# Recognition of Helicobacter RimM by a helical minibinder

The target is RimM from Helicobacter, a maturation factor for the small ribosomal subunit.

Target sequence: MKQSPLLLVAKVGRLVGVGGALKLHIMSDFPSIFTPHAVFHTKTSLGDLRVHTFNEQRGLITFCGFQSRESAARLVNCELYATLEESRAICTEGEFLWQDIIGTKVFDKQTHNEQECSGQVALLELGEVKDIERIGEIDYLLVATDSKLRAQGLPKQFFVPYIAHFVSSLSPQGIFTHNALSLLEQS

Starting binder, 69 residues: QEEERKMRIIRTALKVYLKNLIEERKKKGKEAKKEDIFKLVERSLSKEVIRSMKENGIDPYEFLEKLYQ

Predicted complex (target, then binder):
Amino acid sequence: MKQSPLLLVAKVGRLVGVGGALKLHIMSDFPSIFTPHAVFHTKTSLGDLRVHTFNEQRGLITFCGFQSRESAARLVNCELYATLEESRAICTEGEFLWQDIIGTKVFDKQTHNEQECSGQVALLELGEVKDIERIGEIDYLLVATDSKLRAQGLPKQFFVPYIAHFVSSLSPQGIFTHNALSLLEQS
Amino acid sequence: QEEERKMRIIRTALKVYLKNLIEERKKKGKEAKKEDIFKLVERSLSKEVIRSMKENGIDPYEFLEKLYQ
Repeated sequence: MKQSPLLLVAKVGRLVGVGGALKLHIMSDFPSIFTPHAVFHTKTSLGDLRVHTFNEQRGLITFCGFQSRESAARLVNCELYATLEESRAICTEGEFLWQDIIGTKVFDKQTHNEQECSGQVALLELGEVKDIERIGEIDYLLVATDSKLRAQGLPKQFFVPYIAHFVSSLSPQGIFTHNALSLLEQS
Repeated sequence: QEEERKMRIIRTALKVYLKNLIEERKKKGKEAKKEDIFKLVERSLSKEVIRSMKENGIDPYEFLEKLYQ
């Protein structure tokens, strides 16, 4: 498995801003492989680099341990390598297959303020994902409303935009949201 | 009408999102100025996303102004 040749997947460009962000020139057929914690080989004394963040729309990347302009300057013009198998594994791990999300339950955090005495966060089951629709540059989860909520007169389905404000975590094991009940009530 | 359906989806999401940002700022005892809310929107969404919304007929700046009328 790890005996395949290393392929050039990106070249690190110039610094942008003050937080160690660097322009990334992607050369891989799998542009989604630059996910947080993904590791790439440099073939230099720098060794391997681990992704901290990647803003795909701006093409800007930061690396763990290189989050200042001074430290990140060492990475300018650095070439990143991975085998095809490594690239494929990262893409699968770091990019949800939408078919894996369909059928997953959605739980909304019911927090009114930070004055909760127990520290428990009440979860309300909103429903189950039926489909995902991309409109513009945002993916929207189509959620079939839970039967108990439908019995209260709420709509039978509604959309949740996949942005950090609404979705705190998303996986095949569960989708946890904030303020998504308001989306259902406004649908 | 597919286009009208998509616009309704975007408008509902944007309305809830913007109202939440305004309420969160007010709960912190701060004035919820339109300009400050829009800075929060730009921080959480990229300019490309905002431009895409405009291309779909929904200007987040114009929508925010309507909430302040």

The site on RimM combines hydrophobic strand residues (Ile135, Ile138, Tyr140, Phe159, Pro161), a loop carrying Ile163, His165 and Phe166, and a helix bearing Ser182, Leu183 and Gln186. Acidic Glu133 and Glu137 border it. The binder's first helix makes most of the starting contacts.

All structures and outcomes here come from computation rather than experimental measurement. Edits always refer to the binder, and each trial modifies the current lead, initially the starting design.

## 1. Glu2Gln + Lys27Arg

For Glu2Gln + Lys27Arg, the predicted outcome is essentially unchanged affinity, so the current lead stays. In the first helix, Gln2 removes a negative charge near target Glu133 but finds no lasting contact, and Arg27 loses a faint touch on target His112. Relieving the apparent repulsion brings no evident benefit in this pair.

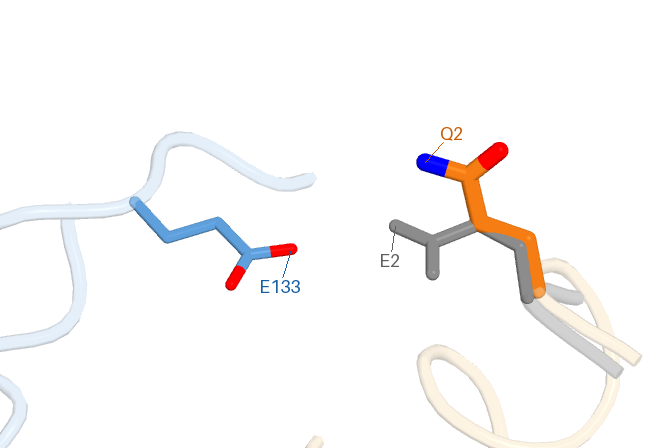
Glu2Gln beside target Glu133, with the old side chain gray, the new one orange and the target blue. Dashes in these pictures mark polar contacts in a single prediction; a bond that most other predictions lack is treated as absent in the text.

## 2. Arg5Glu + Leu45Asp

With Arg5Glu + Leu45Asp in place, the binder is predicted to fall far short of the current lead. Arg5 originally forms a salt bridge with target Glu133, while Leu45, in the second helix, rests on target Ile163. The variant cannot be placed reliably. Charge repulsion and burial of a carboxylate are both plausible causes.

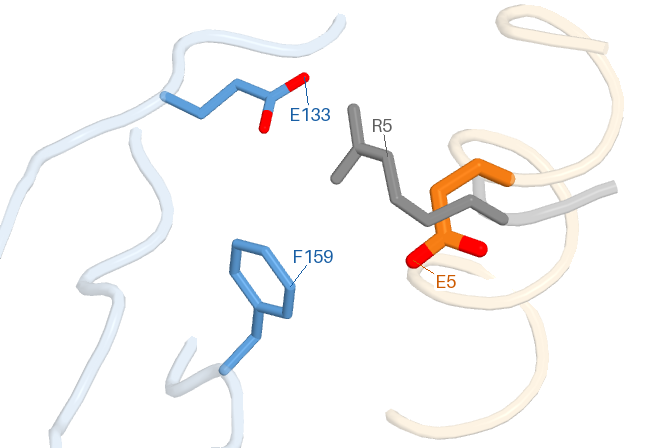
Arg5Glu with target Glu133 and Phe159.

## 3. Lys6Asn + Thr12Tyr

With Lys6Asn + Thr12Tyr, modelled binding falls sharply. In the current lead, these first-helix positions lie against target Ile135 and Gln186, respectively. No dependable complex emerges after editing, perhaps because asparagine lacks lysine's long aliphatic stem, or because tyrosine is too bulky.

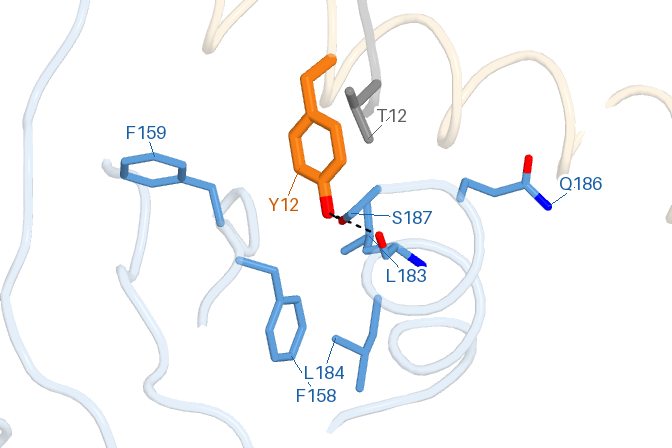
Thr12Tyr among target residues including Phe159, Leu183 and Gln186.

## 4. Asn20Thr + Met53Val

The prediction for Asn20Thr + Met53Val is little effect on binding, and neither edit is kept. Thr20 preserves the first helix's hydrogen bond to target His165 and its contact with Asn179, suggesting that a hydroxyl can replace the amide. Val53, in the third helix, loses a marginal contact with target Ile138, while binder Glu24 gains a hydrogen bond to target Asn179.

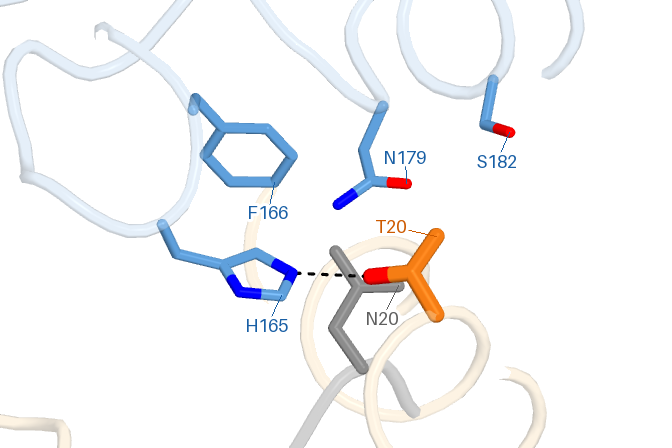
Asn20Thr with target His165, Phe166, Asn179 and Ser182.

## 5. Val16Asn + Ser52Lys

In the presence of Val16Asn + Ser52Lys, computed binding is greatly diminished. Val16, in the first helix, ordinarily nestles among target Phe166, Ser182, Leu183 and Gln186, whereas Ser52, in the third, only grazes target Gly136 and Glu137. The variant's placement is uncertain. A polar amide may suit valine's largely hydrophobic niche poorly, though the lysine could also contribute.

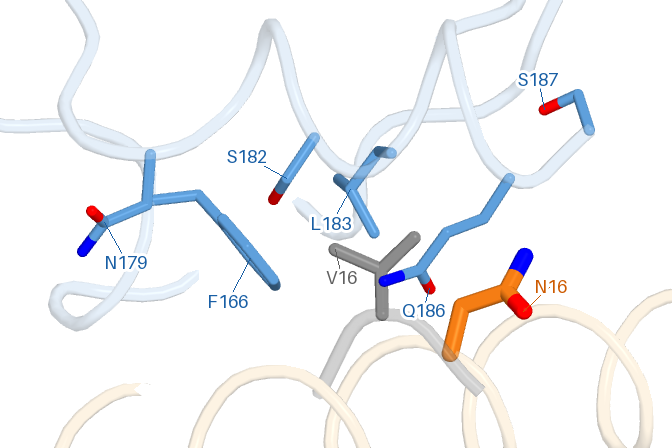
Val16Asn with target residues including Phe166, Ser182, Leu183 and Gln186.

## 6. Arg5His + Glu48Gln

For Arg5His + Glu48Gln, the predicted outcome is a loss of affinity. His5 trades the salt bridge with target Glu133 for a hydrogen bond and leans on target Phe159. In the third helix, Glu48 scarcely reaches target Glu137, whereas Gln48 hydrogen-bonds to that residue's backbone and contacts both it and Ile138. The lost charge pair may outweigh these additions.

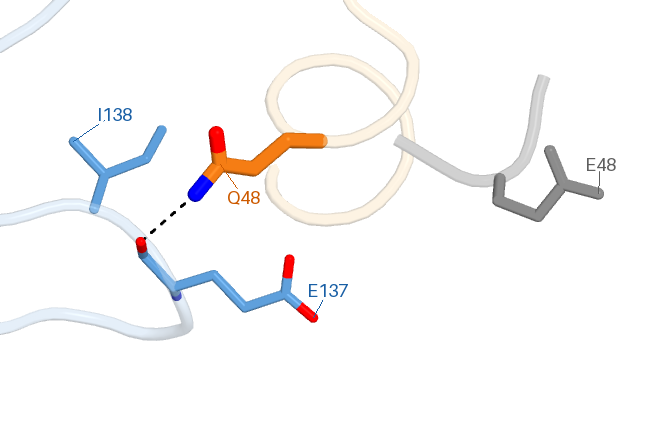
Glu48Gln near target Glu137 and Ile138, with the old binder overlaid on the new pose.

## 7. Ile9Val + Ser46Ala

With Ile9Val + Ser46Ala in place, the binder is expected to underperform the current lead. Val9, in the first helix, still meets target Ile135, Tyr140 and Phe159, and loop position 46 has no stable contact either way. Binder Tyr17 loses target Phe166, although binder Leu45 and Glu48 gain contacts with target Ile138 and Glu137, respectively. Valine, one carbon smaller, may fill the hydrophobic patch less completely, but the loop edit cannot be excluded.

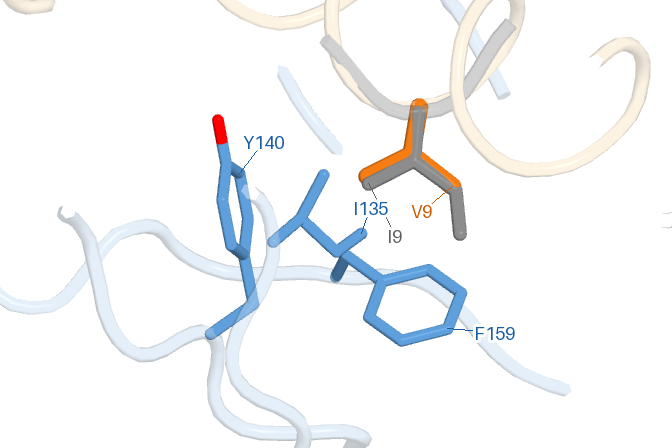
Ile9Val against target Ile135, Tyr140 and Phe159.

## 8. Val16Ile + Tyr17Phe

With Val16Ile + Tyr17Phe, predicted binding drops steeply. Before editing, both residues touch target Phe166, and Tyr17 also lies against target His165. Afterwards there is no trustworthy arrangement to inspect. The extra carbon may crowd the niche at position 16, or the tyrosine hydroxyl may matter in a way the contacts do not reveal.

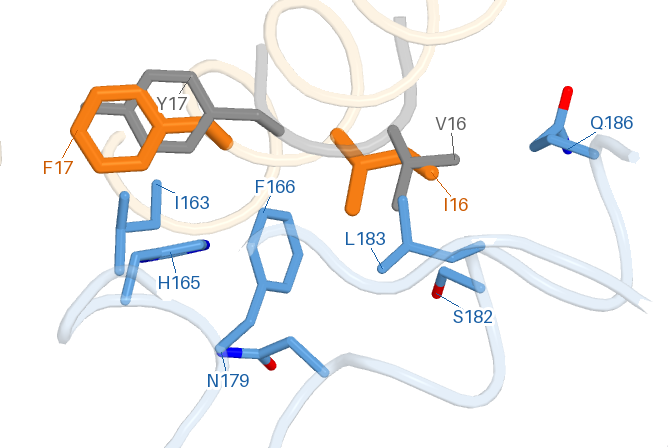
Val16Ile + Tyr17Phe with target residues including His165, Phe166 and Leu183.

## 9. Val16Leu + Ser52Gln

The prediction for Val16Leu + Ser52Gln is greatly reduced binding. The complex is again poorly defined. Leucine preserves hydrophobicity beside target Phe166 and Leu183 but changes size and branching. Every replacement of Val16 so far accompanies a large loss, suggesting a need for valine's shape, although each has a partner edit, here a longer side chain near target Gly136 and Glu137.

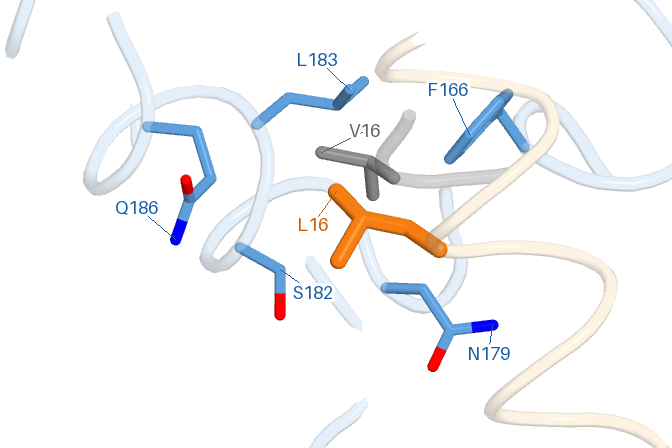
Val16Leu with target residues including Phe166, Leu183 and Gln186.

## 10. Asn20Ser + Glu48Lys

In the presence of Asn20Ser + Glu48Lys, modelled binding is greatly enhanced, and this variant becomes the current lead. Ser20 hydrogen-bonds to both target His165 and Asn179, where asparagine bonds only to the former. Lys48 settles against target Glu137, which glutamate only brushes. The added hydrogen bond and the more complementary charge may both help, though Lys48 shows no salt bridge.

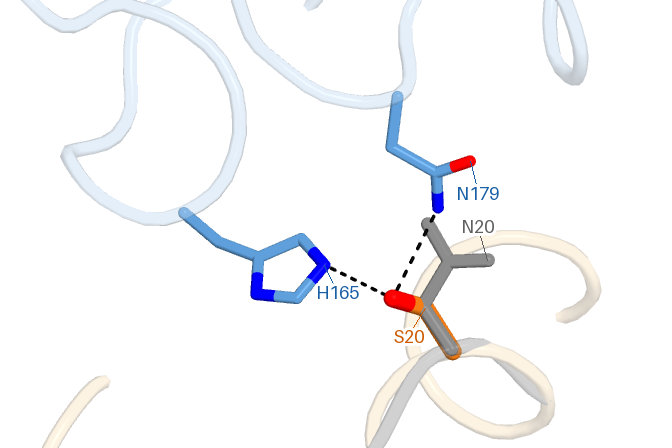
Asn20Ser with target His165 and Asn179, the old binder superimposed on the new pose.

## 11. Glu31Ser + Ser44Glu

For Glu31Ser + Ser44Glu, the predicted outcome is a gain of affinity, and both edits join the current lead. Loop position 31 makes no lasting contact before or after. In the second helix, Glu44 reaches a surface that serine does not, lying against target Ile163 and His165 and hydrogen-bonding to the backbone of Ala164 and His165. Binder Leu21 also gains contact with target His165. Carboxylates are good partners for backbone amides, making Glu44 the likelier contributor.

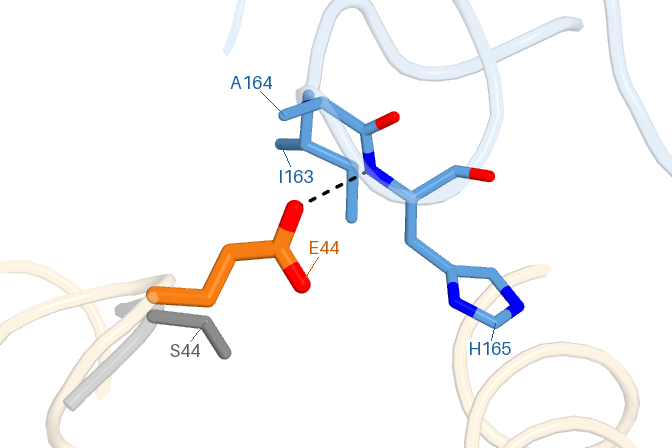
Ser44Glu beside target Ile163, Ala164 and His165, with the old binder overlaid on the new pose.

## 12. Thr12Ile + Lys27Arg

With Thr12Ile + Lys27Arg in place, the binder is predicted to roughly match the current lead, which is retained. Ile12 rests on target Gln186 as threonine does, and Arg27 adds only a glancing contact with target His112. The hydroxyl at position 12 therefore seems dispensable.

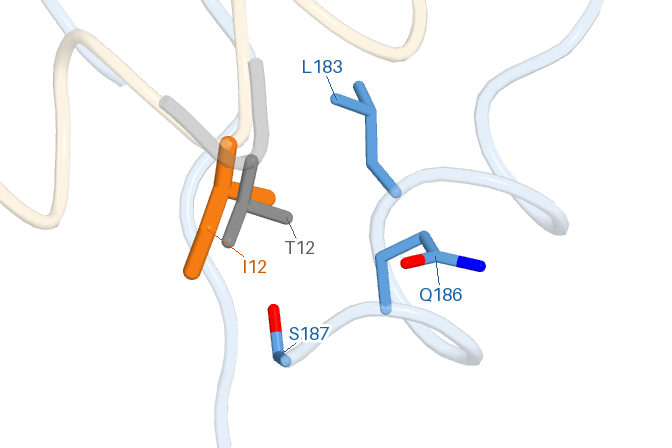
Thr12Ile with target Leu183, Gln186 and Ser187.

## 13. Thr12Ile + Tyr17Leu

With Thr12Ile + Tyr17Leu, computed binding stays about level, and the edits are not adopted. Ile12 again meets target Gln186, while Leu17 keeps target His165 and Phe166 but loses Ile163. Binder Glu44 loses its contact with target Ile163 and its bond to Ala164, and binder Val49 leaves target Glu137. New hydrogen bonds, from binder Lys15 to target Gln186 and binder Ser52 to the target Glu137 backbone, may compensate. An aromatic ring at position 17 appears unnecessary in this background.

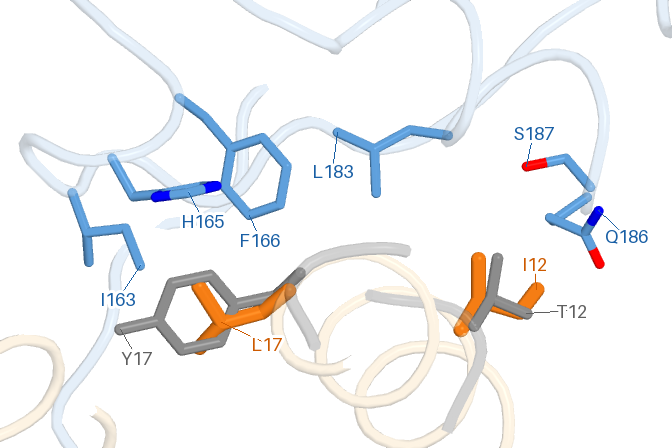
Thr12Ile + Tyr17Leu with target residues including Ile163, His165, Phe166 and Gln186.

## 14. Ile9Leu + Glu44Ser

The prediction for Ile9Leu + Glu44Ser is much weaker binding. Leu9 keeps target Phe159 but exchanges Ile135 and Tyr140 for Ser187, and Ser44 gives up glutamate's hold on the target loop. The binder shifts, with its Lys6 leaving target Ile135 and replacing Arg5 in the salt bridge to target Glu133. Since earlier leads tolerate Ser44, leucine's different branching probably adds to the cost of the lost hydrogen bonds.

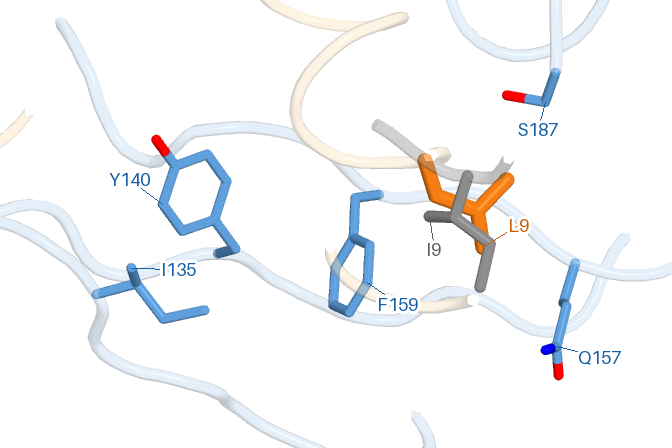
Ile9Leu with target residues including Ile135, Tyr140, Phe159 and Ser187.

## 15. Glu3Leu + Asn56Leu

In the presence of Glu3Leu + Asn56Leu, predicted binding is severely diminished. Neither original residue, in the first and third helices respectively, engages the target steadily. Leu3 remains uninvolved, and Leu56 merely skims target Ile135. Yet the binder moves: its Arg51 gains a salt bridge to target Glu137, while its Tyr17, Ser20 and Leu21 lose interactions with target Ile163, Asn179 and His165, respectively. The edited residues' contacts do not explain the movement.

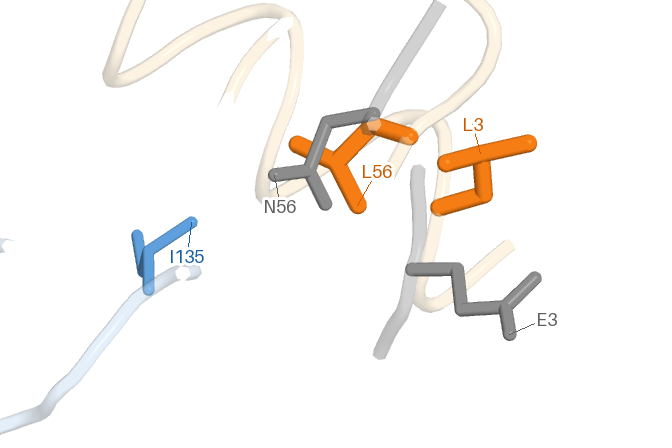
Glu3Leu + Asn56Leu with target Ile135, the old binder superimposed on the new pose.

## The final design and what RimM favors

The best design is that of trial 11, carrying Asn20Ser + Glu31Ser + Ser44Glu + Glu48Lys. It is predicted to bind far better than the start, with a confidently modelled interface.

Final sequence: QEEERKMRIIRTALKVYLKSLIEERKKKGKSAKKEDIFKLVERELSKKVIRSMKENGIDPYEFLEKLYQ

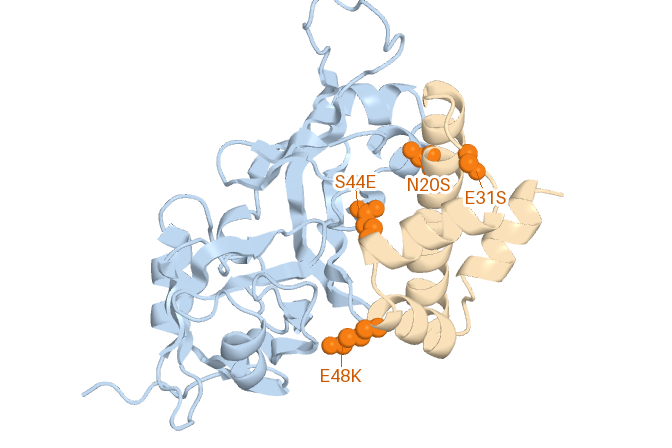
The final complex, with the target pale blue, the binder pale orange and side chains that differ from the start as orange spheres.

The predictions favor a closely fitted hydrophobic face on the binder's first helix, with Ile9 on target Ile135, Tyr140 and Phe159, and Val16 beside target Phe166 and Leu183. Binder positions 12 and 17 allow some latitude, accepting isoleucine and leucine, respectively.

Around that face, they favor complementary polar groups on the binder: Arg5 and Lys48 facing target Glu133 and Glu137, a small hydroxyl at position 20 linking target His165 and Asn179, and Glu44 reaching the target's loop backbone.

Because all edits come in pairs, individual roles remain inferences. With that caution, the predictions argue against reshaping binder Ile9 or Val16 even conservatively, replacing Arg5, putting an acid at position 45 or a bulky ring at 12, and adding leucines at peripheral positions 3 and 56.